# Fitting a minibinder to a WXG100 protein

The target is a WXG100 family type VII secretion target from Micrococcales, possibly a single domain of it: MAVSQGMNRPAVLMIAGQLDSDQQTVADLVQRTSSVVGTLVQNWFGHDSSQFAADWATHSKQLQVAADTVATMSRHARVQATDQQATSTS

The starting design is a 66-residue minibinder: MSKEGKYIVALAVAAAMGDEIKEKVKRYMREEDPSPEEVFEYLIETTEDEPSRRAARLFKRALFGQ

Predicted structure:
């Protein structure tokens, strides 16, 4: 993404902000999608609704892990930017 | 997950994104008779902000292994 010019801190922090937004968007979307799925399953009342719910739980867990990974990446970027700011005369 | 389940998730994601996106996806499904994967591709294209688009790509990858 960013071209390295002595660890461009503004670009790194901008990327960290984008990653925070991504994490929040994924987590929120998973939660809201799960709510809609829950409503549909309640109205489905069928023998197959339990299998569908289990399948979705598996996929939603994978998506939560992805969101957590994005949050970790953001935290890592912010730590690096903070460390460079402490040593930079910017 | 069954083909029918994937359509349901696609519509649920669209609804979670907003009523406008939901109606666009429903129209696309009605008019083009797409596969579940094609519905998700349309959802990604019709999403207007990048964080939502990137999130939708993750949903597609989780459901279809891509």
């Amino acid at each position: 993404m960013a071209v390295s010019q002595g660890m461009n801190r503004p670009a790194v922090l901008m990327i960290a902000g984008q990653l925070d937004s991504d994490q929040q968007t994924v987590a929120d979307l998973v939660q809201r999608t799960s709510s809609v799925v829950g409503t549909l399953v309640q109205n489905w009342f069928g023998h197959d609704s339990s299998q569908f719910a289990a399948d979705w739980a598996t996929h939603s867990k994978q998506l939560q892990v992805a969101a957590d990974t994005v949050a970790t990446m953001s935290r890592h970027a912010r730590v690096q930017a903070t460390d460079q700011q402490a040593t930079s005369t910017s | 997950m069954s083909k029918e389940g994937k359509y349901i998730v696609a519509l649920a994601v669209a609804a979670a994104m907003g009523d406008e996106i939901k109606e666009k996806v429903k129209r696309y499904m009605r008019e083009e008779d797409p596969s579940p994967e094609e519905v998700f591709e349309y959802l990604i294209e019709t999403t207007e902000d990048e964080p939502s688009r990137r999130a939708a790509r993750l949903f597609k990858r989780a459901l279809f292994g891509q």

The site is mostly helical and hydrophobic, running from the target's Val26 and Leu29 to its aromatic Trp44, Phe52 and Trp56, with polar Asp22, Arg32 and His59 alongside. The binder covers it with its N-terminus and helices 1 and 4.

Every structure and binding verdict here comes from prediction, not measurement. Each step mutates the best binder so far, called the reference, and is compared with it.

## The aromatic patch and the polar residues

Do I8F and L63N together strengthen binding? Binder Ile8 rests against target Leu40, Trp44 and Phe52, and binder Leu63 against target His59. No, predicted binding gets far weaker, and no reliable complex emerges. A rigid ring may fit poorly, or asparagine may sacrifice hydrophobic contact.

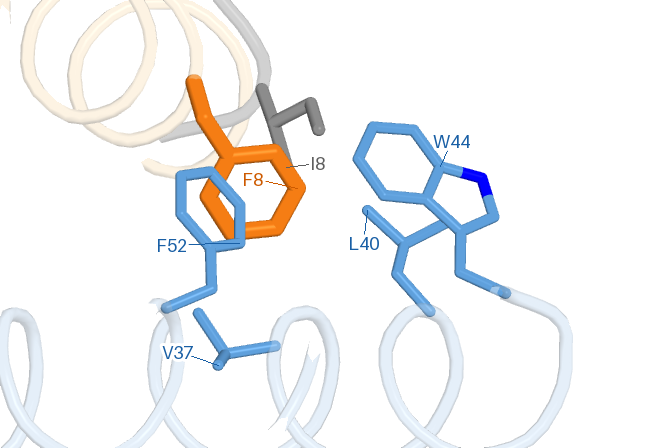
I8F, with the old side chain in gray, the new one in orange, and target Val37, Leu40, Trp44 and Phe52 in blue. Dashes in these pictures mark polar contacts in a single prediction; the text goes by what most predictions agree on, which may be fewer bonds.

Should we expect L63I, at that same contact with target His59, to change binding? Yes, for the better, by prediction, and it enters the reference. Isoleucine still meets His59, so the contacts alone don't explain the gain.

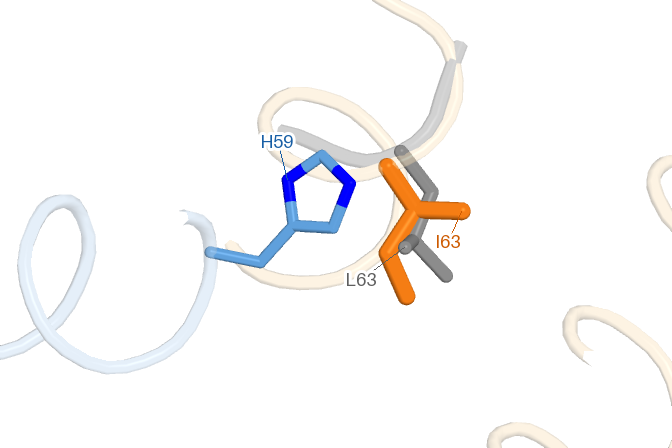
L63I beside target His59.

Binder Arg54 lies against target Asp22 and forms a salt bridge with it. Does R54N push affinity up or down? Far down, in the prediction. Asparagine hydrogen-bonds to Asp22, while binder Met1 gains contact with target His59 and loses a backbone hydrogen bond to target Asp55. A neutral side chain probably cannot replace the charge pair.

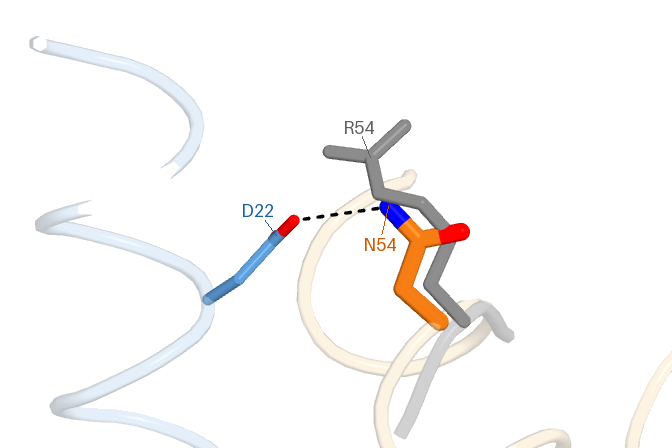
R54N beside target Asp22.

## Along helix 1

Binder Val13 touches target Leu29 and Thr33. Would V13L make a stronger or a weaker candidate? Stronger, the prediction suggests, and it is carried forward. Leucine touches only Leu29, so the benefit may lie in a better hydrophobic fit there.

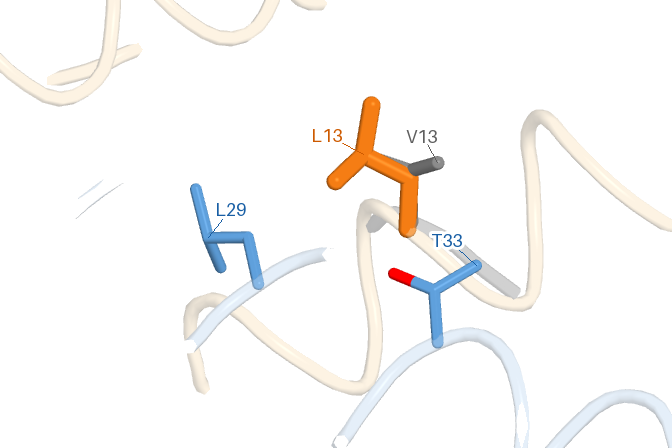
V13L with target Leu29 and Thr33.

Is I8W a gain, a loss or neutral? In this reference, binder Ile8 meets target Leu40, Trp44, Phe45 and Phe52. It is computed to be about neutral, so Ile8 stays. Tryptophan keeps these partners except Phe45, and its bulk apparently adds little.

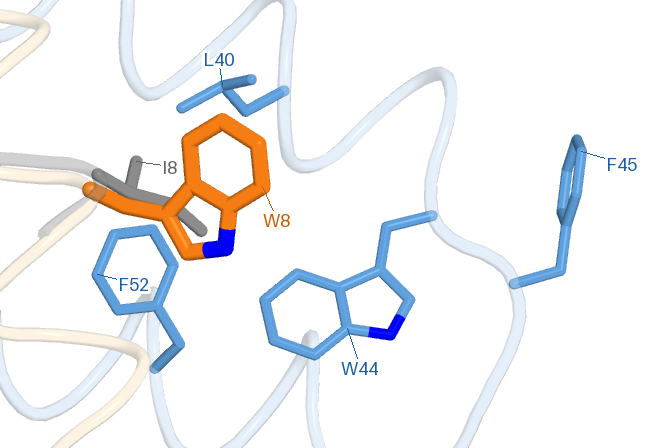
I8W among target Leu40, Trp44, Phe45 and Phe52.

Do A12E and P51L strengthen binding? Binder Ala12 sits against target Val36 and Val37, and Pro51, in binder helix 4, against target Thr25. No, modelled binding is much weaker, with no dependable placement. A charge pressed against valines is a plausible cause, though replacing the proline may also matter.

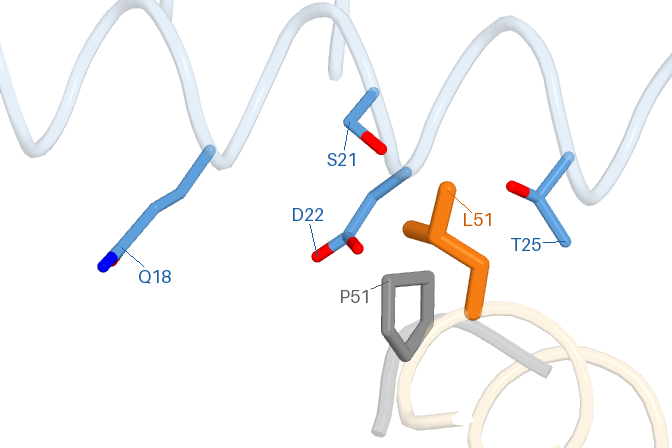
P51L laid onto the earlier design's pose, with target Gln18, Ser21, Asp22 and Thr25.

Should I8V, which trims the side chain facing target Leu40, Trp44, Phe45 and Phe52, leave binding intact or change it? Predicted binding stays essentially intact, and the reference stands. Valine, like tryptophan, loses only Phase45's neighbouring contact, that with Phe45, suggesting that this position accepts a range of sizes.

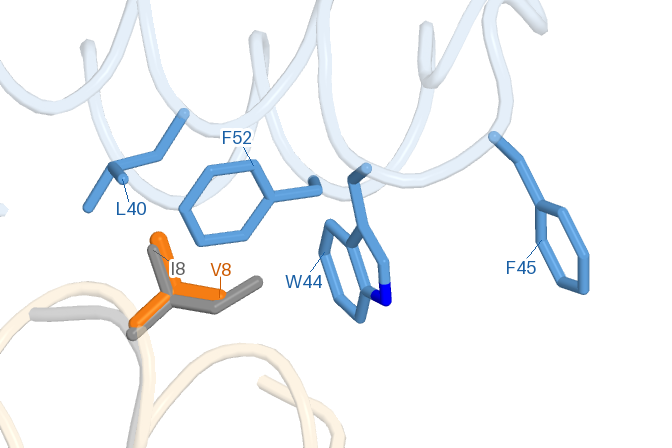
I8V among target Leu40, Trp44, Phe45 and Phe52.

Does A12R, replacing the alanine against target Val36 and Val37, move affinity up or down? Sharply down, by prediction. The binder finds no convincing position, probably because a long, charged side chain cannot occupy a snug hydrophobic spot.

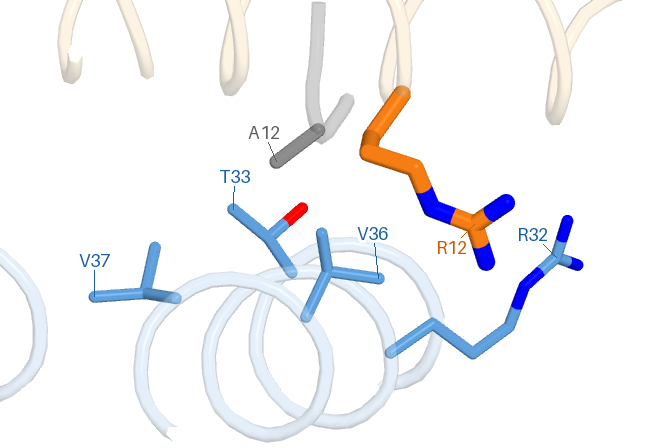
A12R with target Arg32, Thr33, Val36 and Val37.

## The middle of the interface

Binder Ala16 touches target Arg32 and makes a backbone hydrogen bond to it, while binder Ala55 meets target Val26. Would A16W with A55V be stronger or weaker? Far weaker in the model, which yields no trustworthy complex. Either larger side chain could hold the helices off the target.

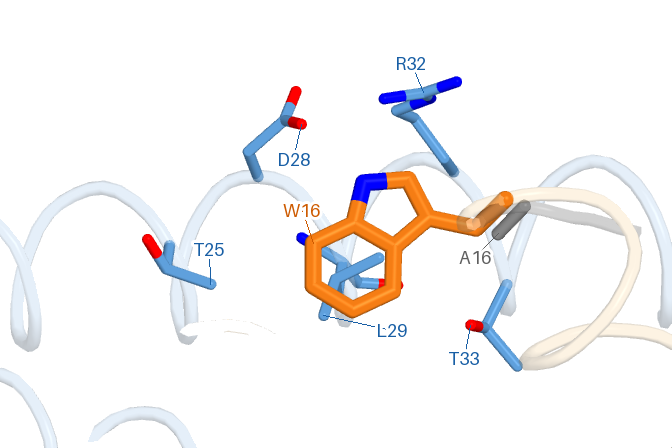
A16W laid onto the earlier design's pose, with target Thr25, Asp28, Leu29, Arg32 and Thr33.

Binder Phe59 nestles among target Leu29, Val30, Thr33, Trp56 and Leu63. Does F59W count as gain, loss or neutral? A large predicted loss, with the binding mode unresolved. A pocket suited to a phenyl ring likely has no room for an indole.

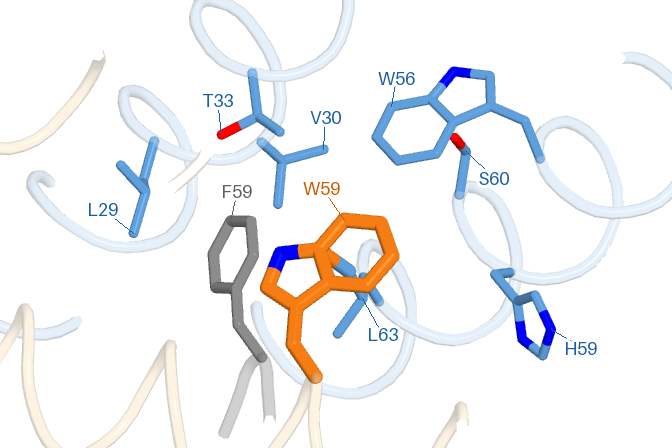
F59W with target Leu29, Val30, Thr33, Trp56, His59, Ser60 and Leu63.

## The N-terminus and the charged contacts

Do M1R and L13V improve binding? Binder Met1 lies across target Phe52, Asp55, Trp56 and His59, and binder Leu13 touches target Leu29. No, computed binding falls steeply, and no clear arrangement remains. Since earlier references docked with Val13, suspicion falls on arginine as a substitute for hydrophobic methionine.

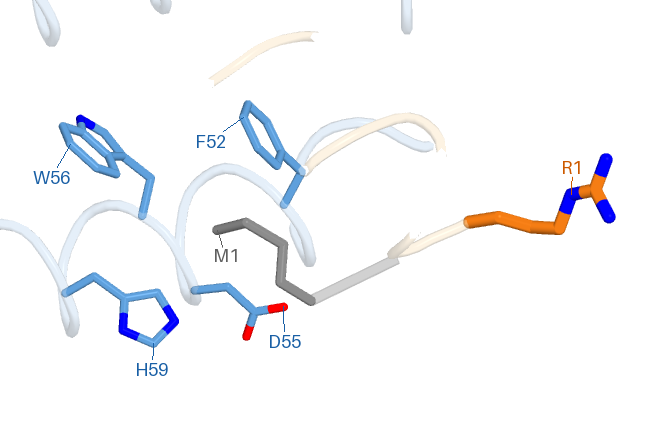
M1R laid onto the earlier design's pose, with target Phe52, Asp55, Trp56 and His59.

Should we expect A16E and R54K to alter binding, given that they replace the partners of target Arg32 and Asp22, respectively? Yes, the prediction is much worse. Both new charges look complementary, yet the binder is not reliably placed. Glutamate may crowd the alanine's spot, or lysine may miss arginine's geometry.

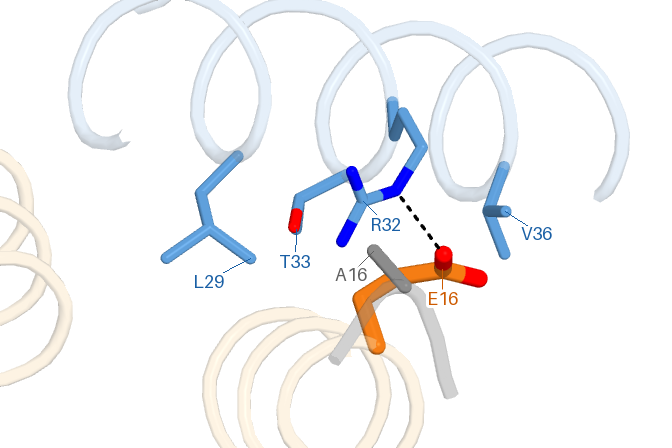
A16E with target Leu29, Arg32, Thr33 and Val36.

## Around the end of helix 4

Binder Ala62 touches target Leu63 and makes a backbone hydrogen bond to target His59. Does A62P raise or lower affinity? It greatly lowers predicted affinity. Proline contacts target Gln62 and Leu63, but the hydrogen bond is gone. Lacking an amide hydrogen, it probably distorts the helix.

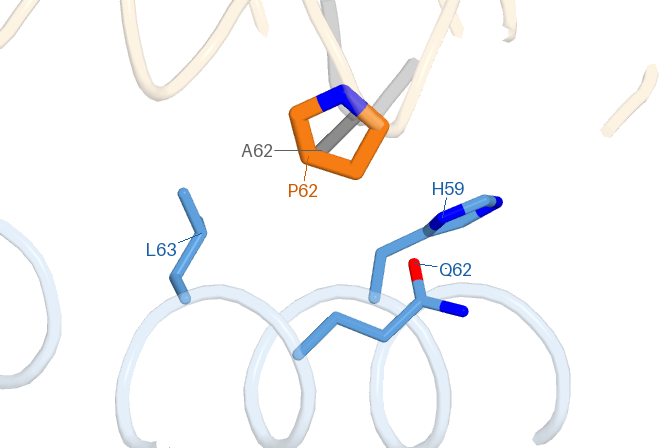
A62P with target His59, Gln62 and Leu63.

Would I8Q with A62I be a stronger or a weaker candidate? Binder Ile8 faces target Leu40, Trp44, Phe45 and Phe52, and binder Ala62 faces target His59 and Leu63. Stronger, as modelled, and both join the reference.

Binder Gln8 keeps only Leu40 and Phe52. Binder Ile62 loses the backbone hydrogen bond but lies against target His59, Gln62 and Leu63, and binder Leu58 now reaches target Val26, Leu63 and Ala66. Broader packing by helix 4 could explain the gain, though neither mutation is tested alone.

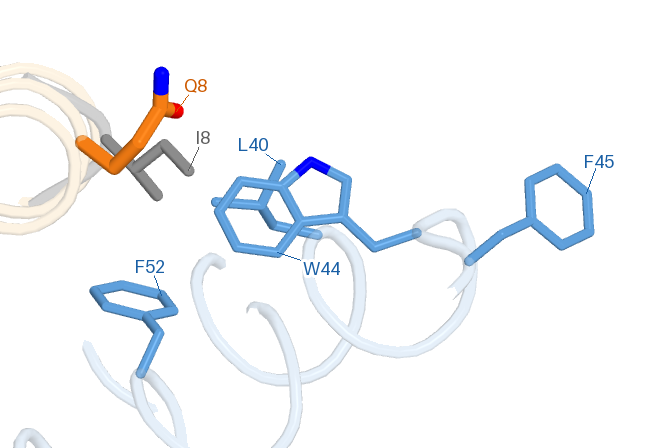
I8Q among target Leu40, Trp44, Phe45 and Phe52.

Are M1Y and L58H together a gain, a loss or neutral? Binder Met1 covers target Phe52, Asp55, Trp56 and His59, and binder Leu58 has those new hydrophobic contacts. A heavy computed loss, without a credible docking. Polar histidine may suit its surroundings poorly, or tyrosine may lack methionine's flexibility.

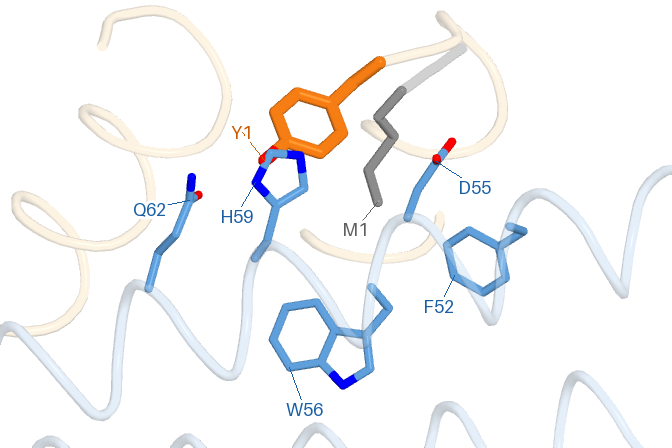
M1Y laid onto the earlier design's pose, with target Phe52, Asp55, Trp56, His59 and Gln62.

## Along helix 4 and the rim

Does R54I, replacing the arginine paired with target Asp22, strengthen binding? No, expected binding is far weaker, and the complex becomes uncertain. Isoleucine offers aspartate neither a charge nor a side-chain hydrogen bond, which likely explains it.

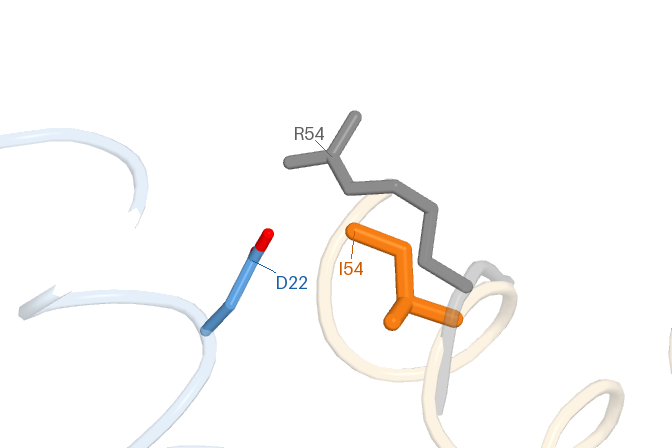
R54I laid onto the earlier design's pose, beside target Asp22.

Binder Ala15 only grazes target Val36, while binder Ile63 now leans on target Trp56 and His59. Should A15W with I63S leave binding intact? No, it changes much for the worse in the prediction.

Tryptophan reaches target Val36 and Leu40, and binder Ala16 picks up target Thr33. But serine makes no lasting contact, binder Met1 leaves target Phe52 and Trp56, and binder Gln8 leaves Leu40. The losses seem to outweigh the additions.

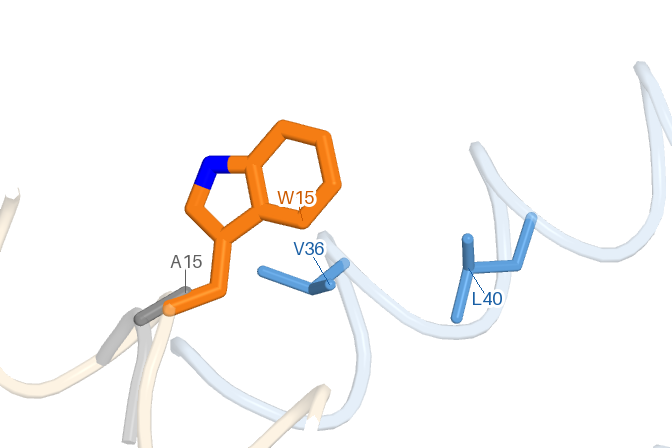
A15W with target Val36 and Leu40.

Which way does A55M, at the binder's contact with target Val26, push affinity? Well down, by prediction. No settled complex appears, suggesting that the gap fits a methyl group but not methionine.

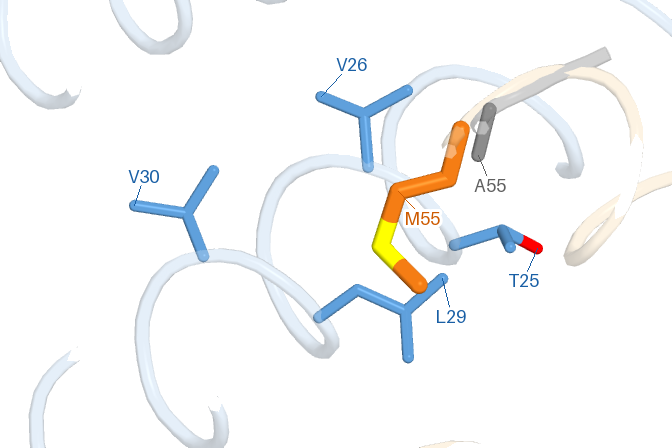
A55M laid onto the earlier design's pose, with target Thr25, Val26, Leu29 and Val30.

Binder Ser52 just brushes target Thr25. Would S52E be stronger or weaker? Neither; it is predicted to be about equivalent and is not kept. Glutamate only skims target Thr25 and Leu29, probably leaving its charge in solvent.

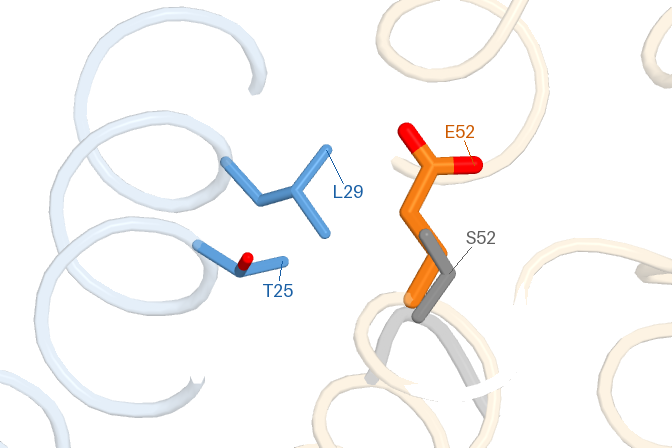
S52E with target Thr25 and Leu29.

## The whole interface

The best design carries I8Q, V13L, A62I and L63I, and is predicted to bind far better than the start: MSKEGKYQVALALAAAMGDEIKEKVKRYMREEDPSPEEVFEYLIETTEDEPSRRAARLFKRIIFGQ

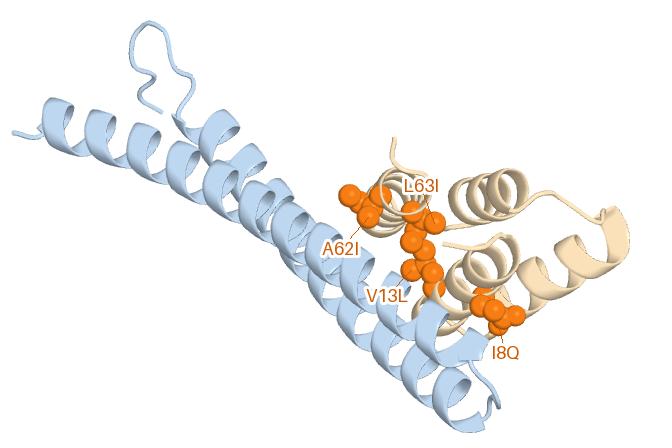
The final complex, with the target pale blue, the binder pale orange and side chains that differ from the start as orange spheres.

The predictions favor a closely fitted hydrophobic face. Binder Phe59 sits at its centre, with Leu13 on target Leu29 and Met1 across target Phe52 and Trp56. Aliphatic side chains at binder positions 58, 62 and 63 extend it around target His59 and Leu63, although among these only Ile63 is shown to help by itself. Binder Val9 and Met17 also make hydrophobic contacts, but are untested.

They also favor arginine at binder position 54, opposite target Asp22, and alanine at positions 12 and 55, against target valines. Binder Ala16 and Pro51 look worth keeping, on the weaker evidence of paired mutations. There is more freedom at position 52 and at position 8, where valine and tryptophan are about neutral.

What the predictions warn against is long or charged side chains at the tight alanine sites, a larger ring at binder position 59, arginine at position 1, proline at position 62, and giving up the salt bridge to target Asp22.